Researcher: A lysine follows a proline at the edge of this site, next to a helical surface rich in alanine. It belongs to a bacterial protein with a dinitrogenase iron-molybdenum cofactor biosynthesis domain.

The target is: MKIAVSSSGETIDHPVDIRFGRAPYFIIVDGDEVEVIKNENIHGAGGVGITTAQMIAEKNVEVVISGNFGPKAFNVLSSAGIKMYSTSGETVSEALESFKKGELKQIDDIYKAPRRFGKGMRGL

The starting minibinder is: QSEEEEEQEFFRFLLRLFLPEEGEDGELVELSEAEVERQARIIPMEEFLRRFGTLSRLVRRNRRRERRRRGEEGEEQ

Predicted structure:
């Protein structure tokens, strides 16, 4: 099973980067094998999330672990059959262990992504 | 339905999936049918499918799998 984790740095000891599309690195884990990919897409204008999703798909990744998926990235990855899990406050290695233990929450519903009610009546 | 019509329908499905932009509150701004048609005339289909070739193939494969599951349920009449 190939798992991609958004990372703030080049090692599994770095924090998971909270944003999927603009994470500076992705760490790809396939069993005991670890590959680090620098995300060159963060410098592009517009469409960063889709370009990042294409990059991840090219690595034959089945699962993505990140802090937050925008609704666009969620729709594209979900439509492509790529599974998404969220974590916060963990390093890449900690998130991988939590995933293996079944402790991470799968993102499978659009309302768990960015809220459509950003200006909801109960917001203030 | 011809193969060309299926490919054009899939292309428009991808445009609805890929083109919406996030608003200031992180909301996804859906494209109207008119806007999808306008973009389909502007964007060269083959260039688009090449740029996002892997995603497009995965999406098509996943849609076919979903249709097969529903097709099996629909045959239970």
């Amino acid at each position: 099973m190939k798992i991609a984790v958004s990372s703030s740095g080049e090692t599994i000891d770095h924090p998971v980067d909270i944003r999927f599309g603009r994470a500076p690195y992705f760490i790809i884990v396939d069993g005991d094998e670890v590959e680090v990919i620098k995300n060159e897409n963060i410098h592009g204008a517009g469409g960063v999330g889709i370009t990042t999703a294409q990059m991840i798909a090219e690595k034959n990744v089945e699962v993505v672990i990140s802090g937050n998926f925008g609704p666009k990235a969620f729709n594209v990855l979900s439509s492509a059959g790529i599974k998404m899990y969220s974590t916060s406050g963990e390093t890449v290695s900690e998130a991988l262990e939590s995933f293996k233990k079944g402790e991470l929450k799968q993102i499978d519903d659009i309302y768990k992504a960015p809220r459509r009610f950003g200006k909801g009546m109960r917001g203030l | 339905q011809s193969e060309e019509e299926e490919e054009q329908e899939f292309f428009r499905f991808l445009l609805r999936l890929f083109l919406p932009e996030e608003g200031e509150d992180g909301e996804l701004v859906e494209l109207s049918e008119a806007e999808v048609e306008r973009q389909a005339r502007i964007i060269p289909m083959e260039e688009f499918l090449r740029r996002f070739g892997t995603l497009s193939r995965l999406v098509r494969r996943n849609r076919r799998r979903e249709r097969r599951r529903r097709g099996e349920e629909g045959e239970e009449q």

How do they meet?

Modeller: All structures and binding outcomes here are computational predictions, not measurements. Binder Leu17 and Phe18 share target Val76, while the backbones of Phe18 and Pro20 hydrogen-bond to that lysine, Lys72. Binder Phe52 rests on target Ile50, and the binder's fourth helix lies across target Gln54, Ala57, Ser79 and Ala80.

Researcher: All changes are to the binder. What does Asp25Gln+Leu58Pro do?

Modeller: It ranks far lower, with no reliable pose. Loop residue 25 has no steady contact in the parent sequence, whereas Leu58 covers target Ala80. Proline probably disrupts the fourth helix there.

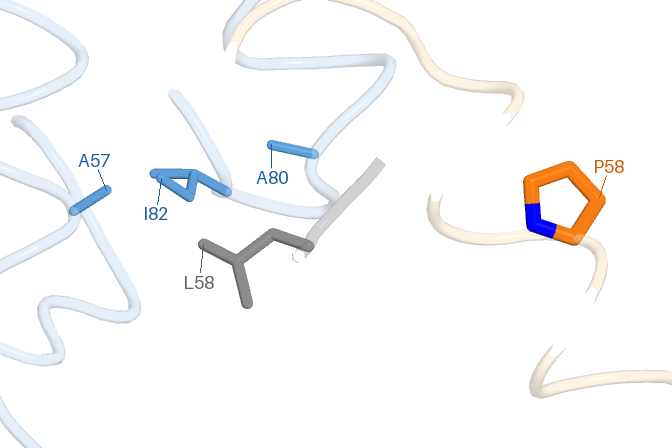
Leu58Pro overlaid on the earlier pose near target Ala57, Ala80 and Ile82, with the old side chain gray, the new orange and target residues blue. These views use one predicted model apiece and draw its polar contacts as dashes; the discussion ignores those that don't recur across predictions.

Researcher: And Glu27Arg+Leu58Ile?

Modeller: That ranks lower. Position 27 loses its faint touch on target Arg115. Ile58 reaches target Ala57 as well as Ala80, but binder Thr54 and Leu55 lose their hydrogen bonds to target Gln54. Branching close to the backbone may suit this helix poorly.

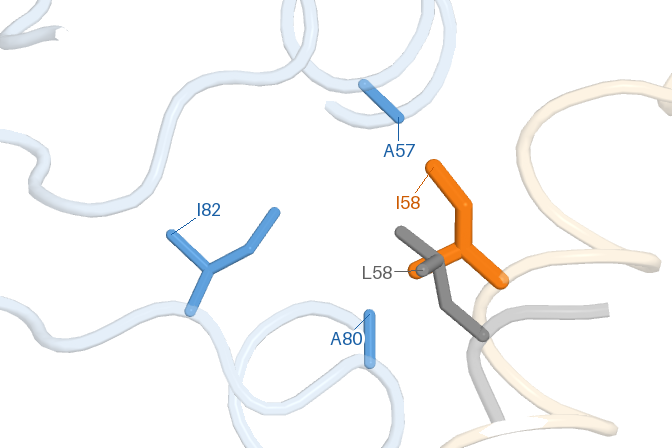
Leu58Ile with target Ala57, Ala80 and Ile82.

Researcher: What about Gly26Leu+Thr54Arg+Leu58Tyr?

Modeller: The variant ranks far lower and has no dependable placement. Gly26 only grazes target Pro71, but Thr54 hydrogen-bonds to target Gln54 and lies against Ala57 and Glu58. Enlarging both Thr54 and Leu58 may crowd the helix's contact face.

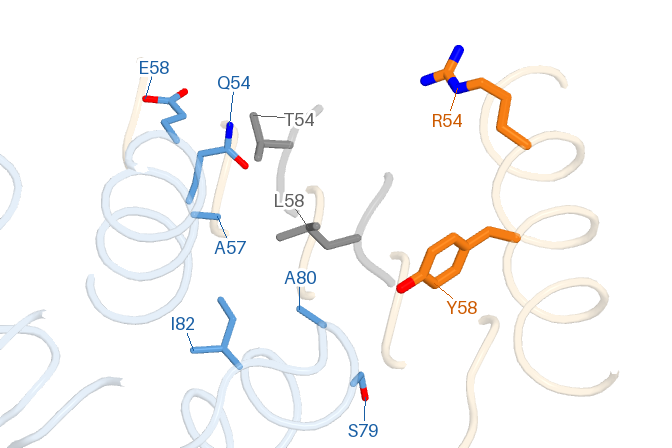
Thr54Arg and Leu58Tyr overlaid on the earlier pose near target Gln54, Ala57 and Ala80.

Researcher: How does Glu27Arg+Ser56Thr fare?

Modeller: It ranks higher and becomes the parent sequence. Arg27 now lies against target Tyr111, an aromatic partner that suits arginine, while position 56 still makes no steady contact. The hydrogen bonds from Pro20 to target Lys72 and Thr54 to target Gln54 disappear. Glu27Arg also appears in a lower-ranking pair, so it cannot take sole credit.

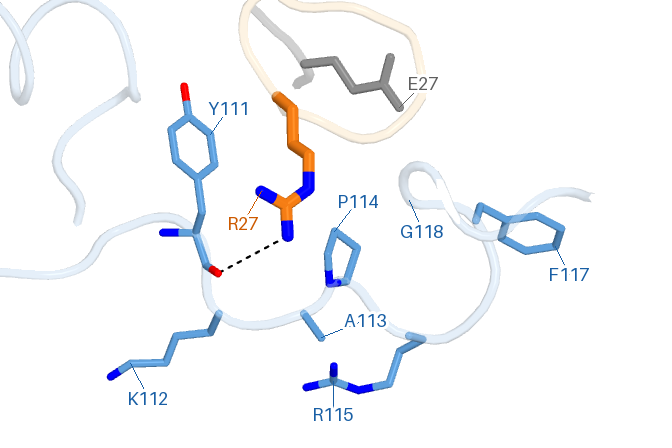
Glu27Arg with target residues including Tyr111 and Arg115.

Researcher: From there, Leu58Tyr+Val59Phe?

Modeller: This pair ranks far lower, and its pose is uncertain. Leu58 and Val59 both meet target Ala80, with Val59 also on Ser79. Rings may be too bulky where the helix approaches such small residues.

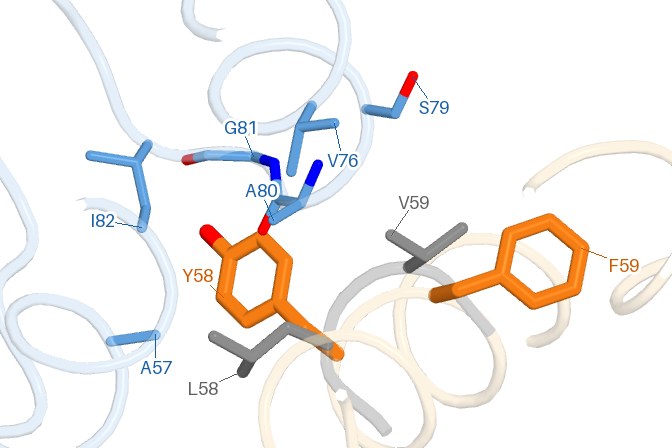
Leu58Tyr and Val59Phe overlaid on the earlier pose near target Ser79 and Ala80.

Researcher: Phe52Ile+Val59Leu+Asn62Lys?

Modeller: Far lower in the ranking, with no trustworthy pose. All three alter contact residues. Besides removing the ring from target Ile50 and lengthening Val59, they replace the Asn62 amide that hydrogen-bonds to the backbone of target Ser79.

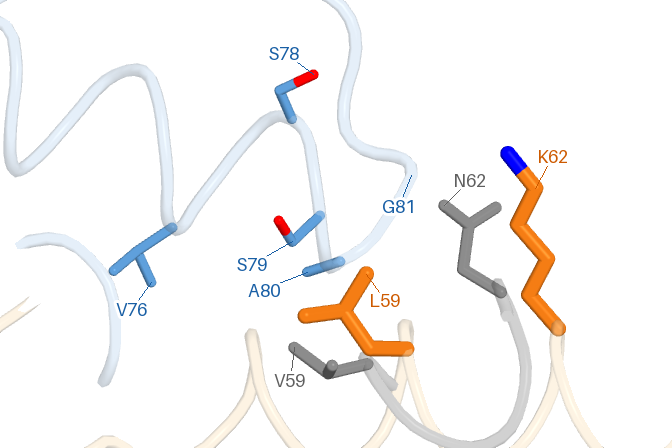
Asn62Lys and Val59Leu overlaid on the earlier pose near target Ser79, Ala80 and Gly81.

Researcher: What happens with Leu17Ile+Asp25Glu+Phe52Ile?

Modeller: It ranks far lower and finds no convincing position. Asp25 merely brushes target Lys119, so I suspect the hydrophobic changes. Leu17 fits against target Asn75, Val76 and Ser79, where isomers need not be interchangeable, and Phe52 again loses its ring.

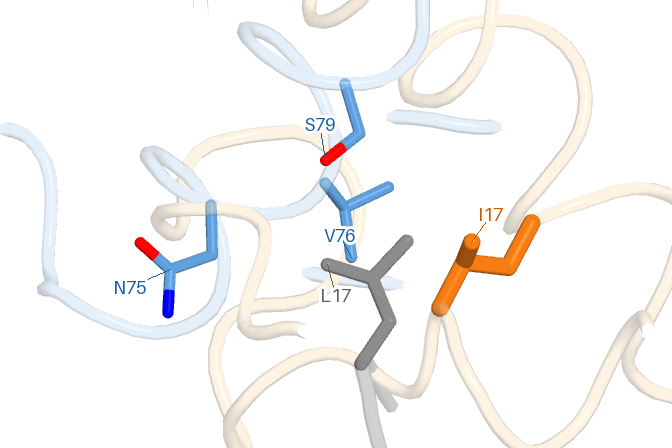
Leu17Ile overlaid on the earlier pose near target Asn75, Val76 and Ser79.

Researcher: And Asp25Gly+Arg51Lys+Asn62Arg?

Modeller: These rank lower. Positions 25 and 51 have little contact before or after. Arg62 stays against target Ser79 and Gly81 but gives up Ala80 and the hydrogen bond, which a short amide probably makes more easily. Binder Leu17 and Leu28 gain contacts with target Asn75, while Leu17 leaves target Val76 and Arg27 leaves target Tyr111.

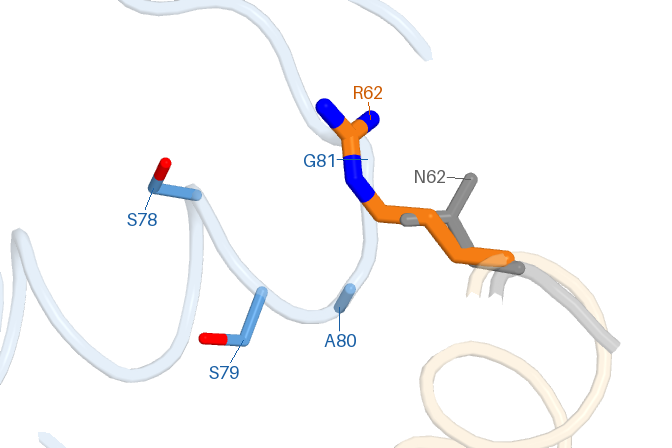
Asn62Arg near target Ser79, Ala80 and Gly81, with the old binder overlaid on the new pose.

Researcher: Where does Leu58Ile+Arg61Gln land?

Modeller: It ranks far lower. Neither residue at 61 has a steady partner. Ile58 again adds target Ala57, and Pro20 regains its bond to target Lys72, but binder Phe52, Thr54 and Leu55 lose target Ile50, Ala57 and Ala53, respectively. Both Ile58 variants lose neighbouring contacts, suggesting that isoleucine seats the helix differently.

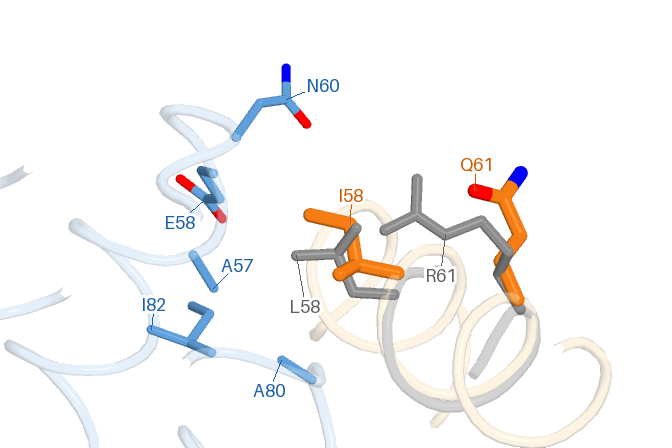
Leu58Ile and Arg61Gln with target residues including Ala57, Glu58 and Ala80.

Researcher: Arg27Phe+Val59Phe+Asn62Ile?

Modeller: The ranking is far lower and the pose unresolved. Arginine is removed from target Tyr111, and a ring again replaces the compact Val59. Isoleucine's side chain also cannot make Asn62's hydrogen bond to target Ser79.

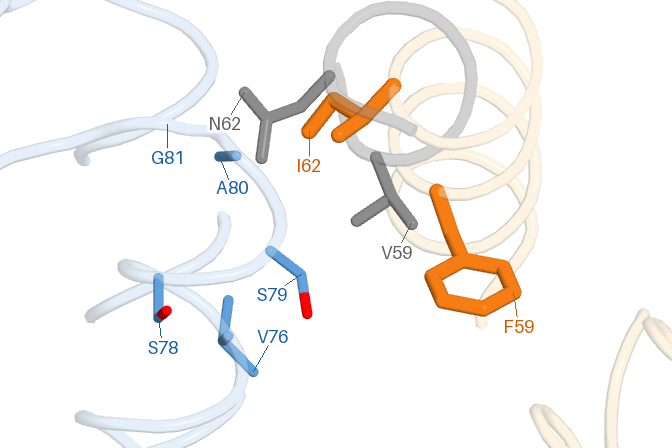
Asn62Ile and Val59Phe near target Ser79, Ala80 and Gly81.

Researcher: How about Phe18Leu+Phe52Leu+Leu58Phe?

Modeller: That ranks far lower, without a credible pose. Phe18 and Phe52 both contact target Ile50, and leucines may cover it less well, while position 58 gains bulk over target Ala80. Hydrophobicity alone seems insufficient.

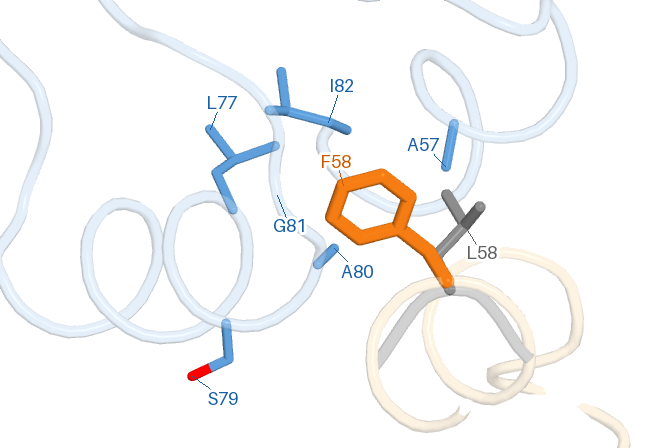
Leu58Phe overlaid on the earlier pose near target Ala57, Ala80 and Ile82.

Researcher: What does Arg51Asp+Phe52Thr give?

Modeller: A design that ranks far lower. Position 51 remains peripheral, but Thr52 leaves target Ile50 and only skims Gln54, plausibly because it is small and polar. Binder Phe18, Arg27 and Leu55 also lose target Val76, Tyr111 and Ala53, respectively, although Pro20's bond to target Lys72 returns.

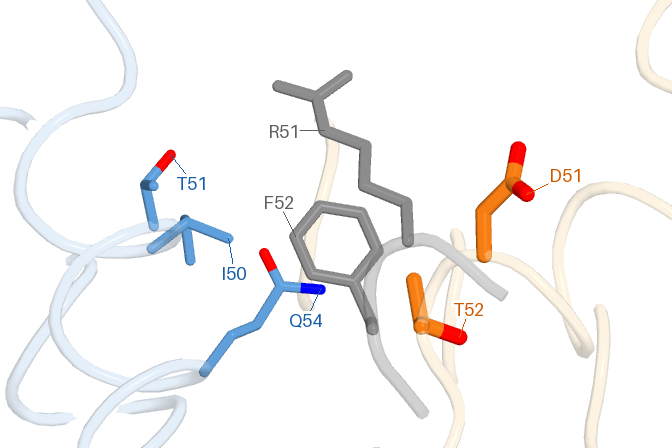
Phe52Thr and Arg51Asp with target Ile50, Thr51 and Gln54.

Researcher: And Leu17Met+Leu55Met+Leu58Tyr?

Modeller: They rank far lower, leaving the placement in doubt. Leu55 spans target Ala53, Gln54, Ala57 and Val76, the last shared with Leu17. Flexible methionines may fit less snugly, though Leu58Tyr, already seen in variants that rank far lower, could be responsible instead.

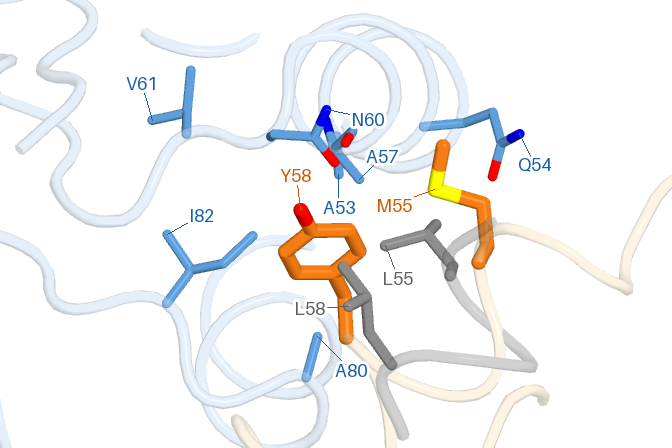
Leu55Met and Leu58Tyr overlaid on the earlier pose near target Ala53, Gln54, Ala57 and Ala80.

Researcher: Pro20Leu+Phe52Leu?

Modeller: This ranks far lower. Leu20 adds packing on target Pro71 and Lys72, and Leu52 keeps target Ile50 while adding Gln54. But the binder shifts: Phe18 loses its bond to target Lys72, Glu22 leaves target Pro71, and Arg27 leaves target Tyr111. The local gains apparently come at the expense of the overall fit.

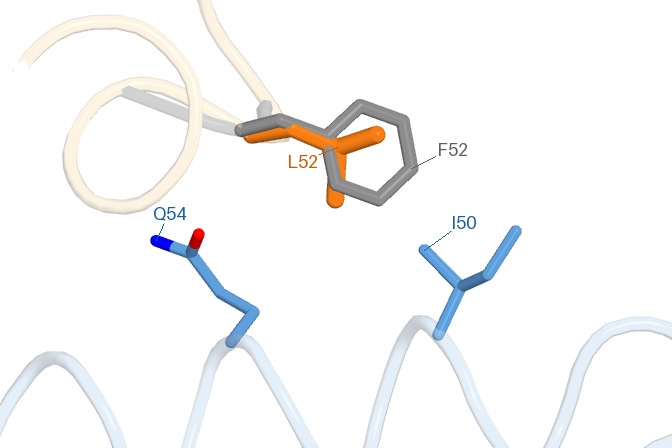
Phe52Leu with target Ile50 and Gln54.

Researcher: What about Pro20Ala+Ile42Glu+Gly53Pro?

Modeller: It ranks higher and is the new parent sequence. Where Pro20 only grazes target Lys72, Ala20 makes a backbone hydrogen bond. Thr54 gains backbone and side-chain bonds to target Gln54, though Arg27 leaves target Tyr111. Position 42 stays out of contact, and 53 still just brushes Gln54. Proline may steady the start of the fourth helix, but no change is isolated.

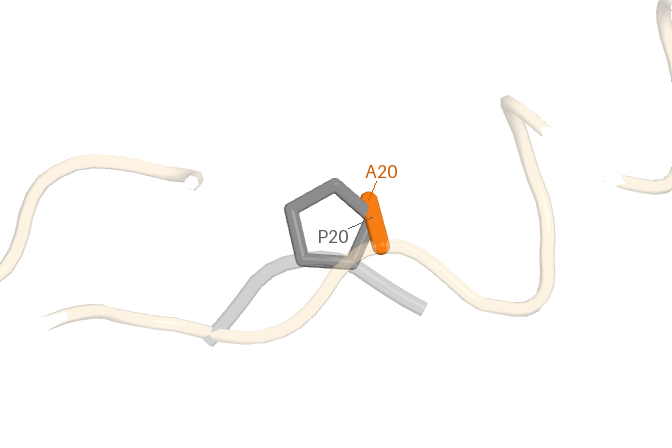
Pro20Ala, with no target residue close enough to draw.

Researcher: And Leu19Phe+Glu22Met?

Modeller: The pair ranks far lower. Position 19 loses its faint contact with target Lys72, and 22 leaves target Pro71. The binder shifts, bringing Phe13 onto target Asn75 and Val76 and bonding Leu17's backbone to target Lys72. Meanwhile Leu17, Phe18 and Leu55 lose target Ser79, Val76 and Ala57, respectively. The contacts don't reveal which change drives the move.

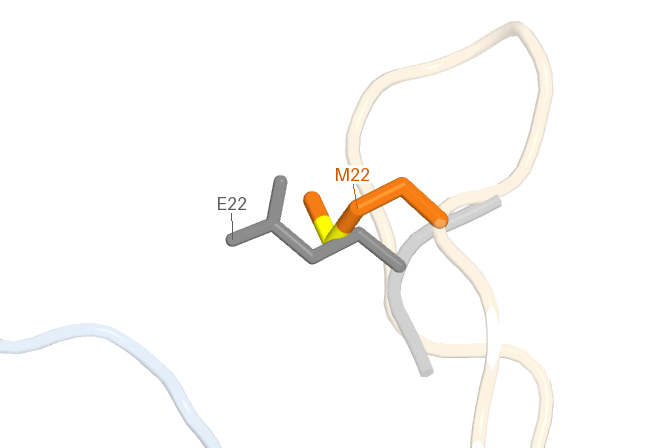
Glu22Met with the old binder overlaid on the new pose and no target residue close enough to draw.

Researcher: Which design comes out best overall?

Modeller: The one carrying Pro20Ala+Glu27Arg+Ile42Glu+Gly53Pro+Ser56Thr. It ranks far higher than the start, with a confidently predicted interface.

Its sequence is: QSEEEEEQEFFRFLLRLFLAEEGEDGRLVELSEAEVERQAREIPMEEFLRRFPTLTRLVRRNRRRERRRRGEEGEEQ

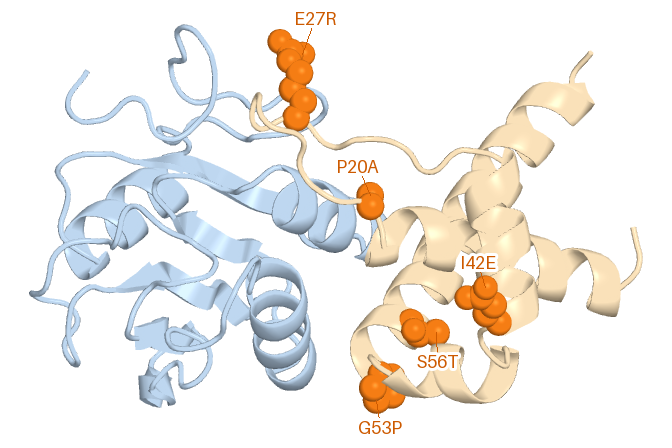
The final complex, with the target pale blue, the binder pale orange and side chains that differ from the start as orange spheres.

Researcher: So what does this target want from a binder?

Modeller: The predictions favor keeping the hydrophobic contacts: binder Phe18 and Phe52 on target Ile50, Leu17 and Leu55 around target Val76, and Leu58 and compact Val59 over target Ala80. They favor short polar side chains alongside, with Thr54 bonding to target Gln54 and Asn62 to the backbone of target Ser79. Near target Pro71 and Lys72, the preferred arrangement keeps Glu22 and Leu28 in contact and the backbones of Phe18 and Ala20 hydrogen-bonded to the lysine.

The higher-ranking rounds alter only peripheral positions. The predictions argue against rings at 58 or 59, proline or isoleucine at 58, smaller residues at 52 and replacing Asn62, though each of those lessons rests on changes made in combination.